# Designing a minibinder for AP3-complex subunit beta-A-like

The target is AP3-complex subunit beta-A-like from Pentapetalae, possibly a single domain of it.

Target sequence: MAGIRLHVIAPLVLVAAGKCARDPSVYVRKCADSVLPKLHDLRLEENTVGIEEIIGILLNDSSPCVVGAAAAAFSSVCPNNLSLVGRNYKRLREVLPDVEEWGKIVLIGILLRYVVARHGLVKESIMFSLHGTWNHRSEKDCSDTNSALDDNGNNRSL

Starting binder: GLLEELEEDREEFRLIIAIARRQIRENAGDPVQVRSLRHSLRQTQRELAEVKADMAEVRAALAN

Folding the sequences together gives this model.
């Protein structure tokens, strides 16, 4: 049993998981959901971005069965990557009633965490707009760092 | 602006509360699920109260 073979095999399994995630069969796509946490446990660093990308695809699936399994995979693999939830938020909320059993409970928790995080950003904006202005701290005046804000596809943060 | 974002958050928390309450009723025979759902419900109710307080603060500031 050679540790070098895990390094070679894991990327191949990741490619296969990506193909399964796009398969027309609901059953195959759900199997992709089940593989991702196991693949994550084998290789934490090199494949992390690829695994998270596949979870994002599966969270956007049309089948509530696939979405429920994707929610479980998300919680196991990348619970702090809330951008994956935000991209799919309204769809996830709409599919939630059709998700079965424990997947539904997992998904409720994920959605709650996302909205809490979003409100936290708004709350920071309130603190700066209402309380920072009254104190006049002059930290707002750095013109040399005034690069144009990029629109990276997040919802309006303010 | 800020009020619009807060109104969106308020509606999302209200929706999550409604969903959690329905799931508690539908899963009443499973005490582990009910306990987890009640925890989420209480947290969401606290967040809703915070959003309402923030909305009042912003409205007061805009009235000046």
């Amino acid at each position: 049993m050679a540790g070098i073979r895990l390094h070679v095999i894991a990327p191949l399994v990741l490619v296969a998981a990506g193909k399964c995630a796009r398969d027309p069969s609901v059953y195959v796509r759900k199997c992709a959901d089940s593989v991702l946490p196991k693949l994550h446990d084998l290789r934490l660093e090199e494949n992390t971005v690829g695994i998270e990308e596949i979870i994002g695809i599966l969270l956007n699936d049309s089948s509530p069965c696939v979405v429920g399994a994707a929610a479980a995979a998300f919680s196991s693999v990348c619970p702090n990557n809330l951008s994956l939830v935000g991209r799919n938020y309204k769809r996830l909320r709409e599919v939630l009633p059709d998700v079965e059993e424990w997947g539904k409970i997992v998904l409720i928790g994920i959605l709650l965490r996302y909205v809490v995080a979003r409100h936290g950003l708004v709350k920071e904006s309130i603190m700066f707009s209402l309380h920072g202005t009254w104190n006049h701290r002059s930290e707002k005046d750095c013109s040399d760092t005034n690069s144009a804000l990029d629109d990276n596809g997040n919802n309006r943060s303010l | 602006g800020l009020l619009e974002e807060l109104e969106e958050d308020r509606e999302e928390f209200r929706l999550i509360i409604a969903i959690a309450r329905r799931q508690i009723r539908e899963n009443a025979g499973d005490p582990v699920q009910v306990r987890s759902l009640r925890h989420s419900l209480r947290q969401t109710q606290r967040e809703l109260a915070e959003v309402k307080a923030d909305m009042a603060e912003v409205r007061a500031a805009l009235a000046n």

Every structure and effect described here is a computer prediction, and no binding was measured.

## The binder's tip and the middle of the interface

Does phenylalanine in place of Leu2, at the start of the binder's first helix, do anything to binding? Yes, it is predicted to weaken it. Leucine rests on the target's Ile126 and Leu158, while the ring keeps Ile126 and trades Leu158 for Ser125 and Ser129. The binder's Asp54 also loses Ile126, so the extra bulk may disturb nearby packing. The starting design remains the template, the best design so far, on which each candidate is built.

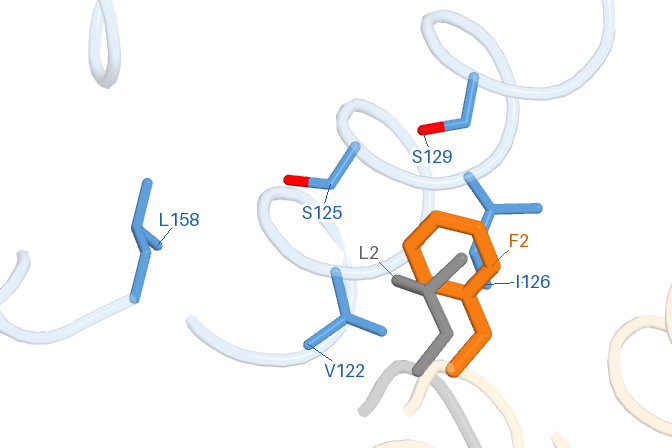
Phenylalanine (orange) in place of Leu2 (gray), with target residues in blue, including Ser125, Ile126, Ser129 and Leu158. Throughout, dashed lines are the polar contacts of just the one model drawn; some don't hold up in repeat predictions, and the text doesn't count them.

How does a candidate with glutamine in place of Glu47 and threonine in place of Glu50 stack up against the template? It falls behind in predicted binding. In the template, these second-helix glutamates pack on the target's Val116 and form a salt bridge with its Lys123, respectively. The candidate has no reliable placement, so the lost negative charge is only a suspect.

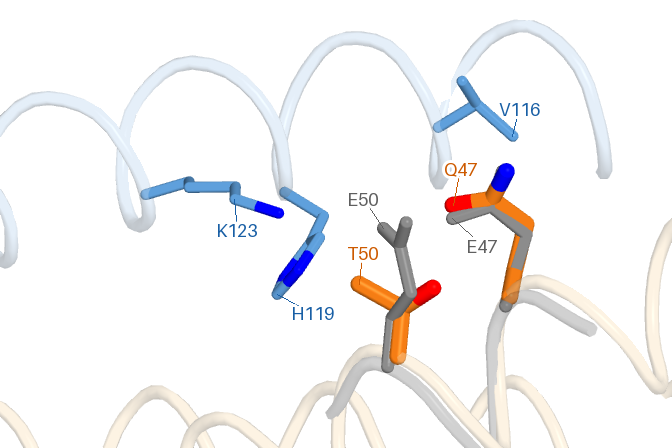
Glutamine in place of Glu47 and threonine in place of Glu50, with the target's Val116, His119 and Lys123.

Does leucine in place of Phe13 reduce the binder's affinity? No, predicted affinity increases. Phenylalanine spreads over the target's Leu112, Val115 and Val116, whereas leucine touches only Val115. Meanwhile the binder's Glu47 gains a hydrogen bond to the target's His119, suggesting that a smaller side chain lets the helices settle more comfortably. This candidate becomes the template.

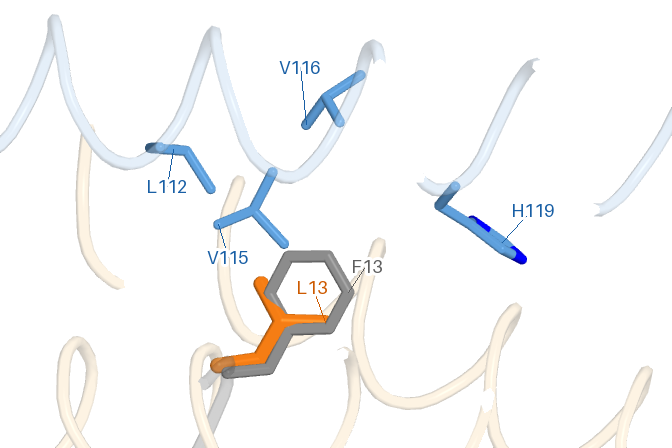
Leucine in place of Phe13, with the target's Leu112, Val115, Val116 and His119.

## The hydrophobic patch and its margins

With methionine in place of Gln43, on the second helix, does binding drop? No, it is expected to hold steady. Both side chains merely graze the target's Leu112, so the more hydrophobic one probably has little to bury. The change is not kept.

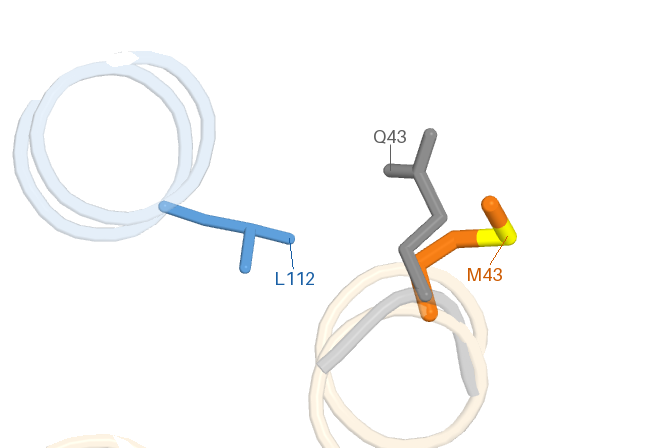
Methionine in place of Gln43, with the target's Leu112.

Is binding preserved with arginine in place of Leu2 and tyrosine in place of Leu13? No, it is sharply reduced in the prediction. Leu2 lies against the target's Ser125 and Ile126, and Leu13 against its Val115, but the candidate cannot be positioned with confidence. Either a charge or a bulky polar ring could upset such packing, and the two effects cannot be separated.

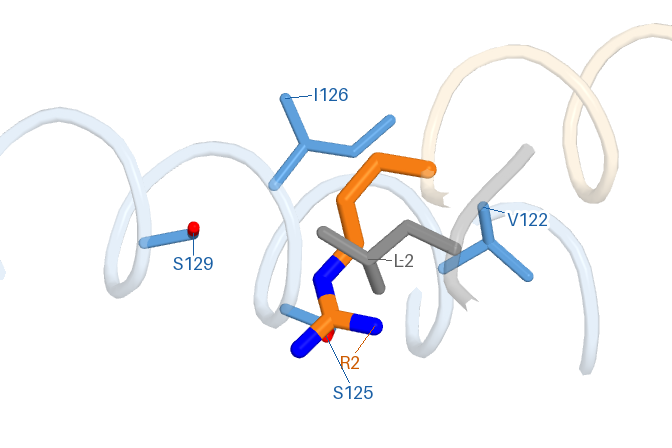
Arginine in place of Leu2, with the target's Val122, Ser125, Ile126 and Ser129.

Does arginine in place of Glu26, late in the first helix, affect binding at all? Not really, the predicted effect is neutral. Glutamate only brushes the target's Lys104, and arginine brings a like charge near it. Solvent may soften the repulsion at this margin. The template keeps glutamate.

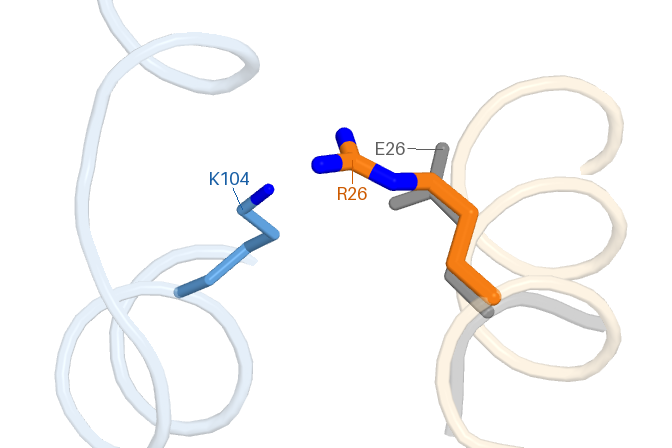
Arginine in place of Glu26, with the target's Lys104.

How does tryptophan in place of Leu13 compare with the template? Its computed binding is far behind. The large ring reaches beyond the target's Val115 to Val116 and His119, but the binder shifts and its Glu5 loses the target's Val122. Together with leucine's advantage over phenylalanine, this suggests that the site has limited room.

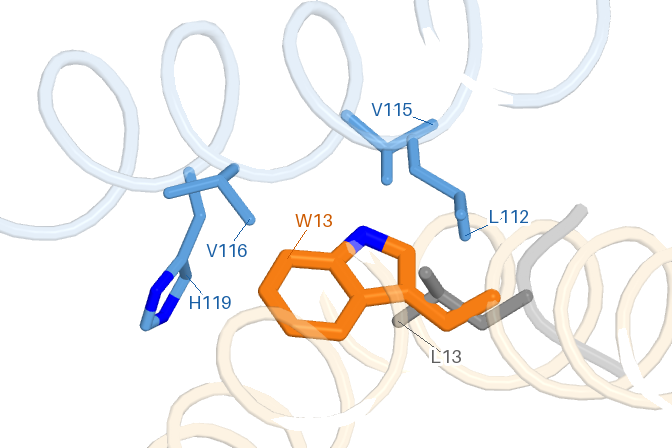
Tryptophan in place of Leu13, with the target's Leu112, Val115, Val116 and His119.

## Along the target's helical face

Do lysine in place of Gln33 and glutamate in place of Gln43 reduce affinity? No, modelled affinity rises. Lysine keeps glutamine's packing on the target's Trp102 and Ile105 and adds a salt bridge to its Glu101, while position 43 still only skims Leu112. The bridge is a plausible cause, though neither change is tested alone. Both enter the template.

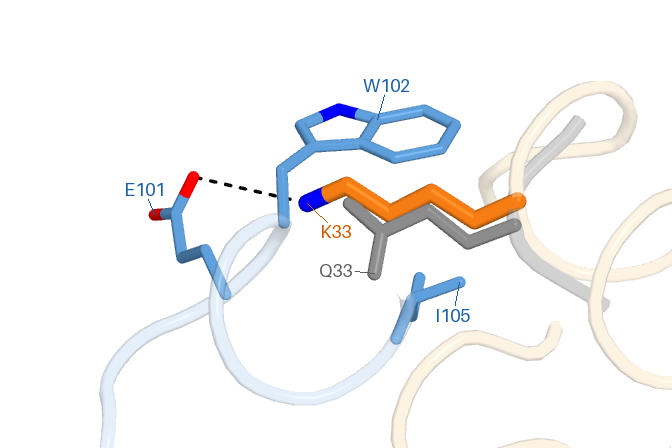
Lysine in place of Gln33, with the target's Glu101, Trp102 and Ile105.

Consider phenylalanine in place of Asp9, on the first helix: does binding drop? No, it holds steady in the prediction. Aspartate forms a salt bridge with the target's Arg118 and touches Val115 and His119. The ring packs against these and Val122, perhaps making up for the lost bridge. Aspartate stays.

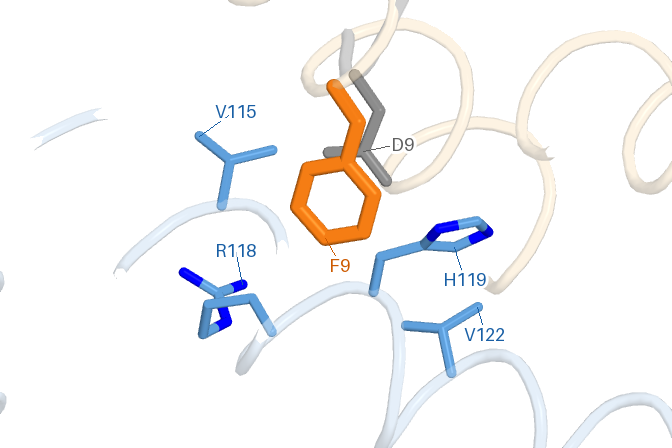
Phenylalanine in place of Asp9, with the target's Val115, Arg118, His119 and Val122.

Is binding preserved with tryptophan in place of Thr44, midway along the second helix? No, a large loss is predicted. Threonine sits against the target's Leu112, and tryptophan extends to Ile108 as well. The added contact probably comes at the cost of crowding where the helices run close together.

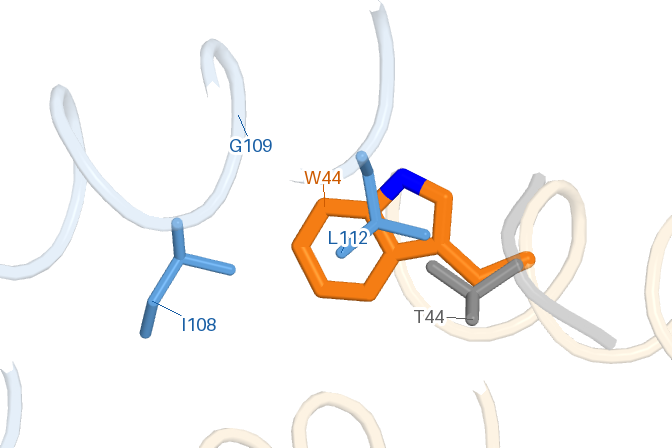
Tryptophan in place of Thr44, with the target's Ile108, Gly109 and Leu112.

Does glutamine in place of Ala61, near the binder's C-terminus, do anything to binding? Yes, it weakens computed binding. Both residues rest on the target's Leu130, so the contacts offer no clear explanation.

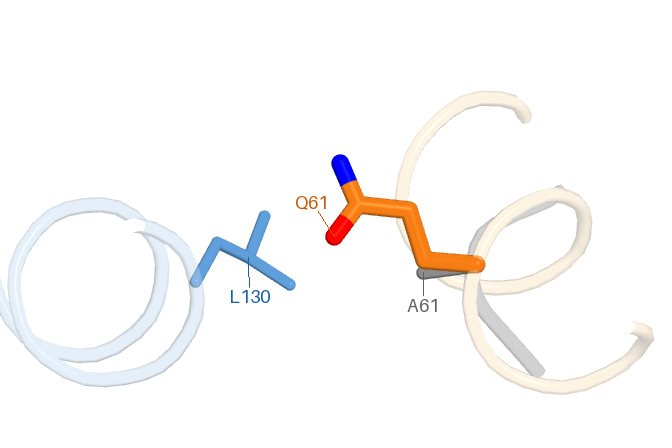
Glutamine in place of Ala61, with the target's Leu130 and the old binder overlaid on the new pose.

How does glutamine in place of Glu47, on its own, stack up? It is predicted to bind far less well than the template. Glutamine keeps the contact with the target's Val116 and the hydrogen bond to His119, but both this position and the binder's Asp9 stop packing on that histidine. Since the side chains are nearly the same shape, the negative charge probably matters, with the target's His119 and Lys123 nearby.

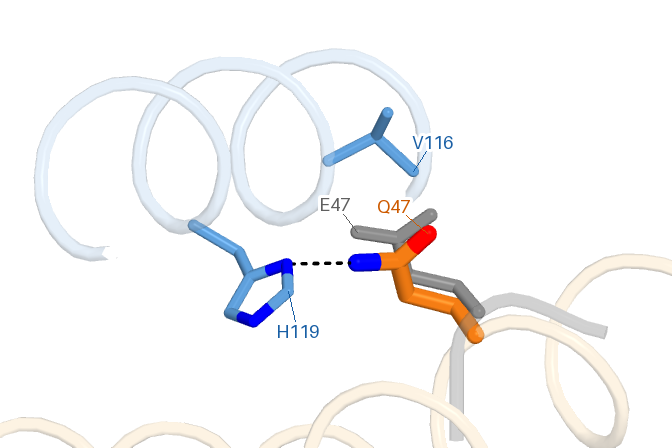
Glutamine in place of Glu47, with the target's Val116 and His119.

## The facing surfaces and the exposed side

Does glutamate in place of Lys52, on the second helix, reduce affinity? No, predicted affinity is steady. Neither residue makes a lasting contact with the target, which likely explains why reversing the charge matters so little. The template is unchanged.

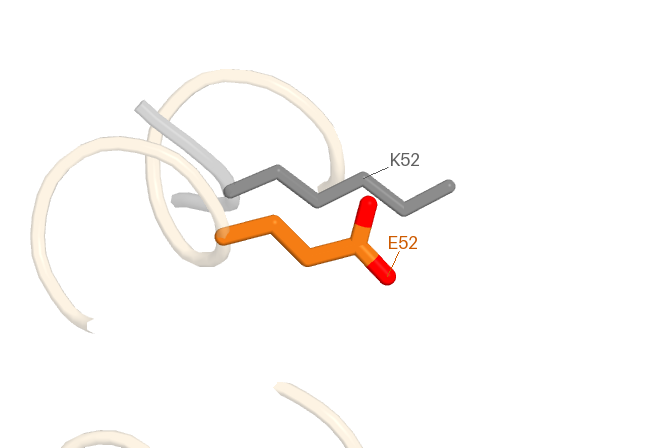
Glutamate in place of Lys52, with no target residue close enough to draw.

With lysine in place of Leu6, early in the first helix, does binding drop? Yes, it is predicted to drop steeply. Leucine nestles against the target's Val122 and Ile126, while the lysine candidate finds no dependable binding arrangement. A charge is probably costly on this hydrophobic surface, especially beside the target's Lys123.

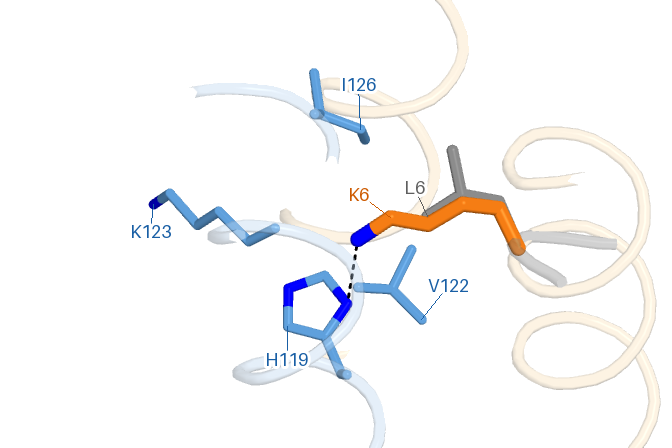
Lysine in place of Leu6, with the target's His119, Val122, Lys123 and Ile126.

Is binding preserved with alanine in place of Thr44? In the prediction it is preserved and improved. Alanine still touches the target's Leu112. The binder's Ile16 and Glu43 now pack there too, although Ile16 gives up Leu111, and its Glu12 regains Val115. A small side chain seems to allow a closer fit, consistent with tryptophan's poor showing here. Alanine joins the template.

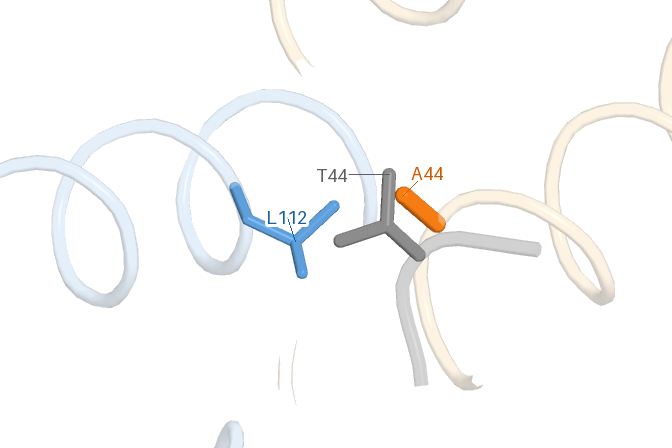
Alanine in place of Thr44, with the target's Leu112.

Do isoleucine in place of Lys33 and leucine in place of Asp54 affect binding? Yes, they greatly weaken modelled binding. Isoleucine keeps the target's Trp102 and Ile105 but cannot pair with Glu101. Leucine merely touches the target's Lys123, giving up aspartate's salt bridge to it, hydrogen bond to His119 and packing on Ile126. The binder's Glu47 loses His119 too. Lost polar pairings are the likely cause, but neither change can be singled out.

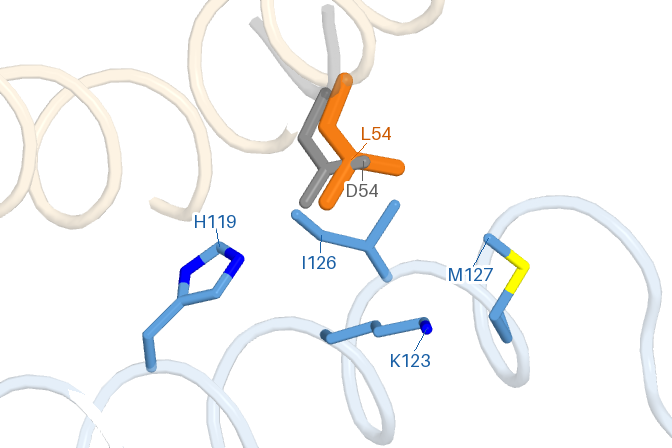
Leucine in place of Asp54, with the target's His119, Lys123, Ile126 and Met127.

## Around His119 and the end of the target's helix

How do asparagine in place of Glu57 and glutamate in place of Ala61 compare with the template? They are roughly level in predicted binding. Position 57 lets go of the target's Leu130, position 61 stays on it, and the binder's Asp54 loses its salt bridge to the target's Lys123. The contacts do not explain why these losses are tolerated. Neither change is kept.

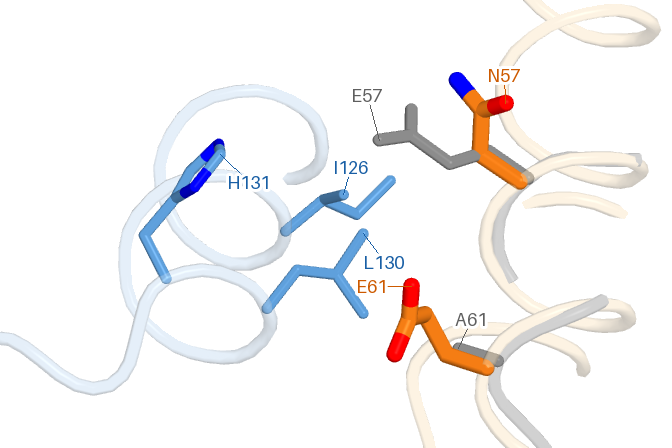
Asparagine in place of Glu57 and glutamate in place of Ala61, with the target's Ile126, Leu130 and His131.

Do glutamine in place of Leu2 and serine in place of Glu43 reduce affinity? No, computed affinity stays about the same. Glutamine retains the target's Ile126 and hydrogen-bonds to Ser125, where leucine only packed, while serine hardly reaches the Leu112 that glutamate rested on. Gains and losses may cancel, and the template stands.

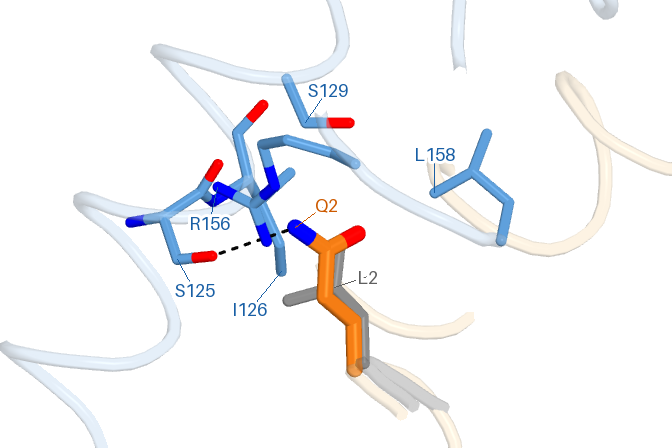
Glutamine in place of Leu2, with the target's Ser125, Ile126 and Ser129 and the old binder overlaid on the new pose.

With tryptophan in place of Glu47, does binding drop? Yes, predicted binding falls. The ring packs on the target's Val116 and His119 but loses glutamate's hydrogen bond. The binder's Asp9 picks up a bond to His119, while its Glu43 loses Leu112. As with glutamine, the missing charge may be responsible, so glutamate stays.

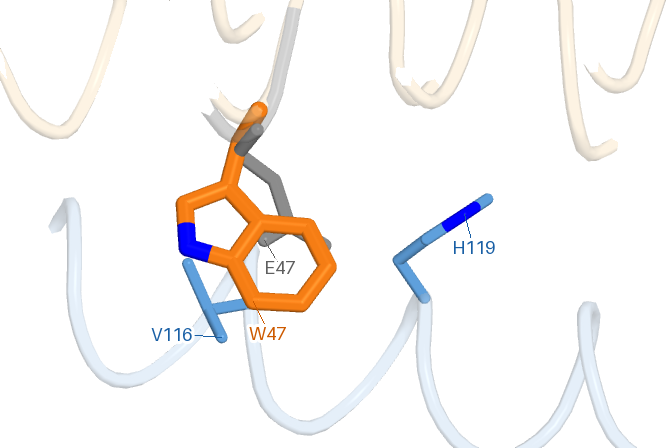
Tryptophan in place of Glu47, with the target's Val116 and His119.

## What the target wants from a binder

The best design has leucine in place of Phe13, lysine in place of Gln33, glutamate in place of Gln43 and alanine in place of Thr44. It is predicted to bind far better than the starting design, with a confidently modelled interface.

Final binder: GLLEELEEDREELRLIIAIARRQIRENAGDPVKVRSLRHSLREAQRELAEVKADMAEVRAALAN

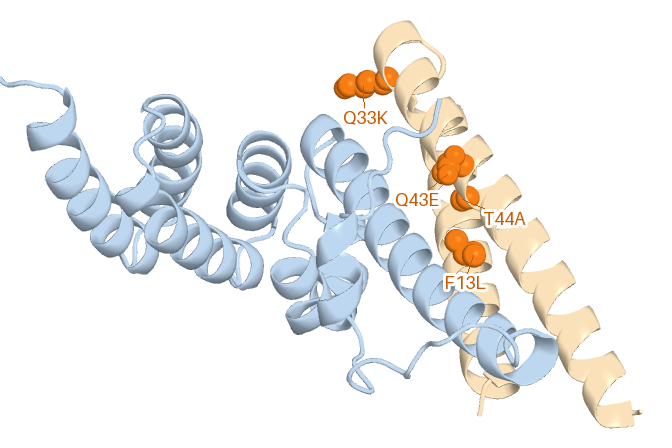
The final complex, with the target in pale blue, the binder in pale orange and the side chains that differ from the start as orange spheres.

The predictions favor modestly sized hydrophobic residues along the center of the interface: the binder's Leu6 against the target's Val122 and Ile126, Leu13 against Val115, and Ala44 against Leu112. The binder's Ile16, Ile19 and Leu37 extend this packing, though they are untested.

Around that center, the predictions favor complementary charges. The best-supported case is the binder's Glu47 beside the target's His119. Its Glu50 and Asp54 pair with Lys123 and its Lys33 with Glu101, but these are only changed in combination, and its Glu12, paired with Arg93, is never varied. Binder positions 9, 26, 43 and 52 tolerate the alternatives tried.

The changes to avoid are aromatic rings at binder positions 2, 13 and 44, lysine at 6, glutamine at 61 and loss of the acid at 47. On this target, a side chain that fits the available space tends to fare better in prediction than one that simply touches more residues.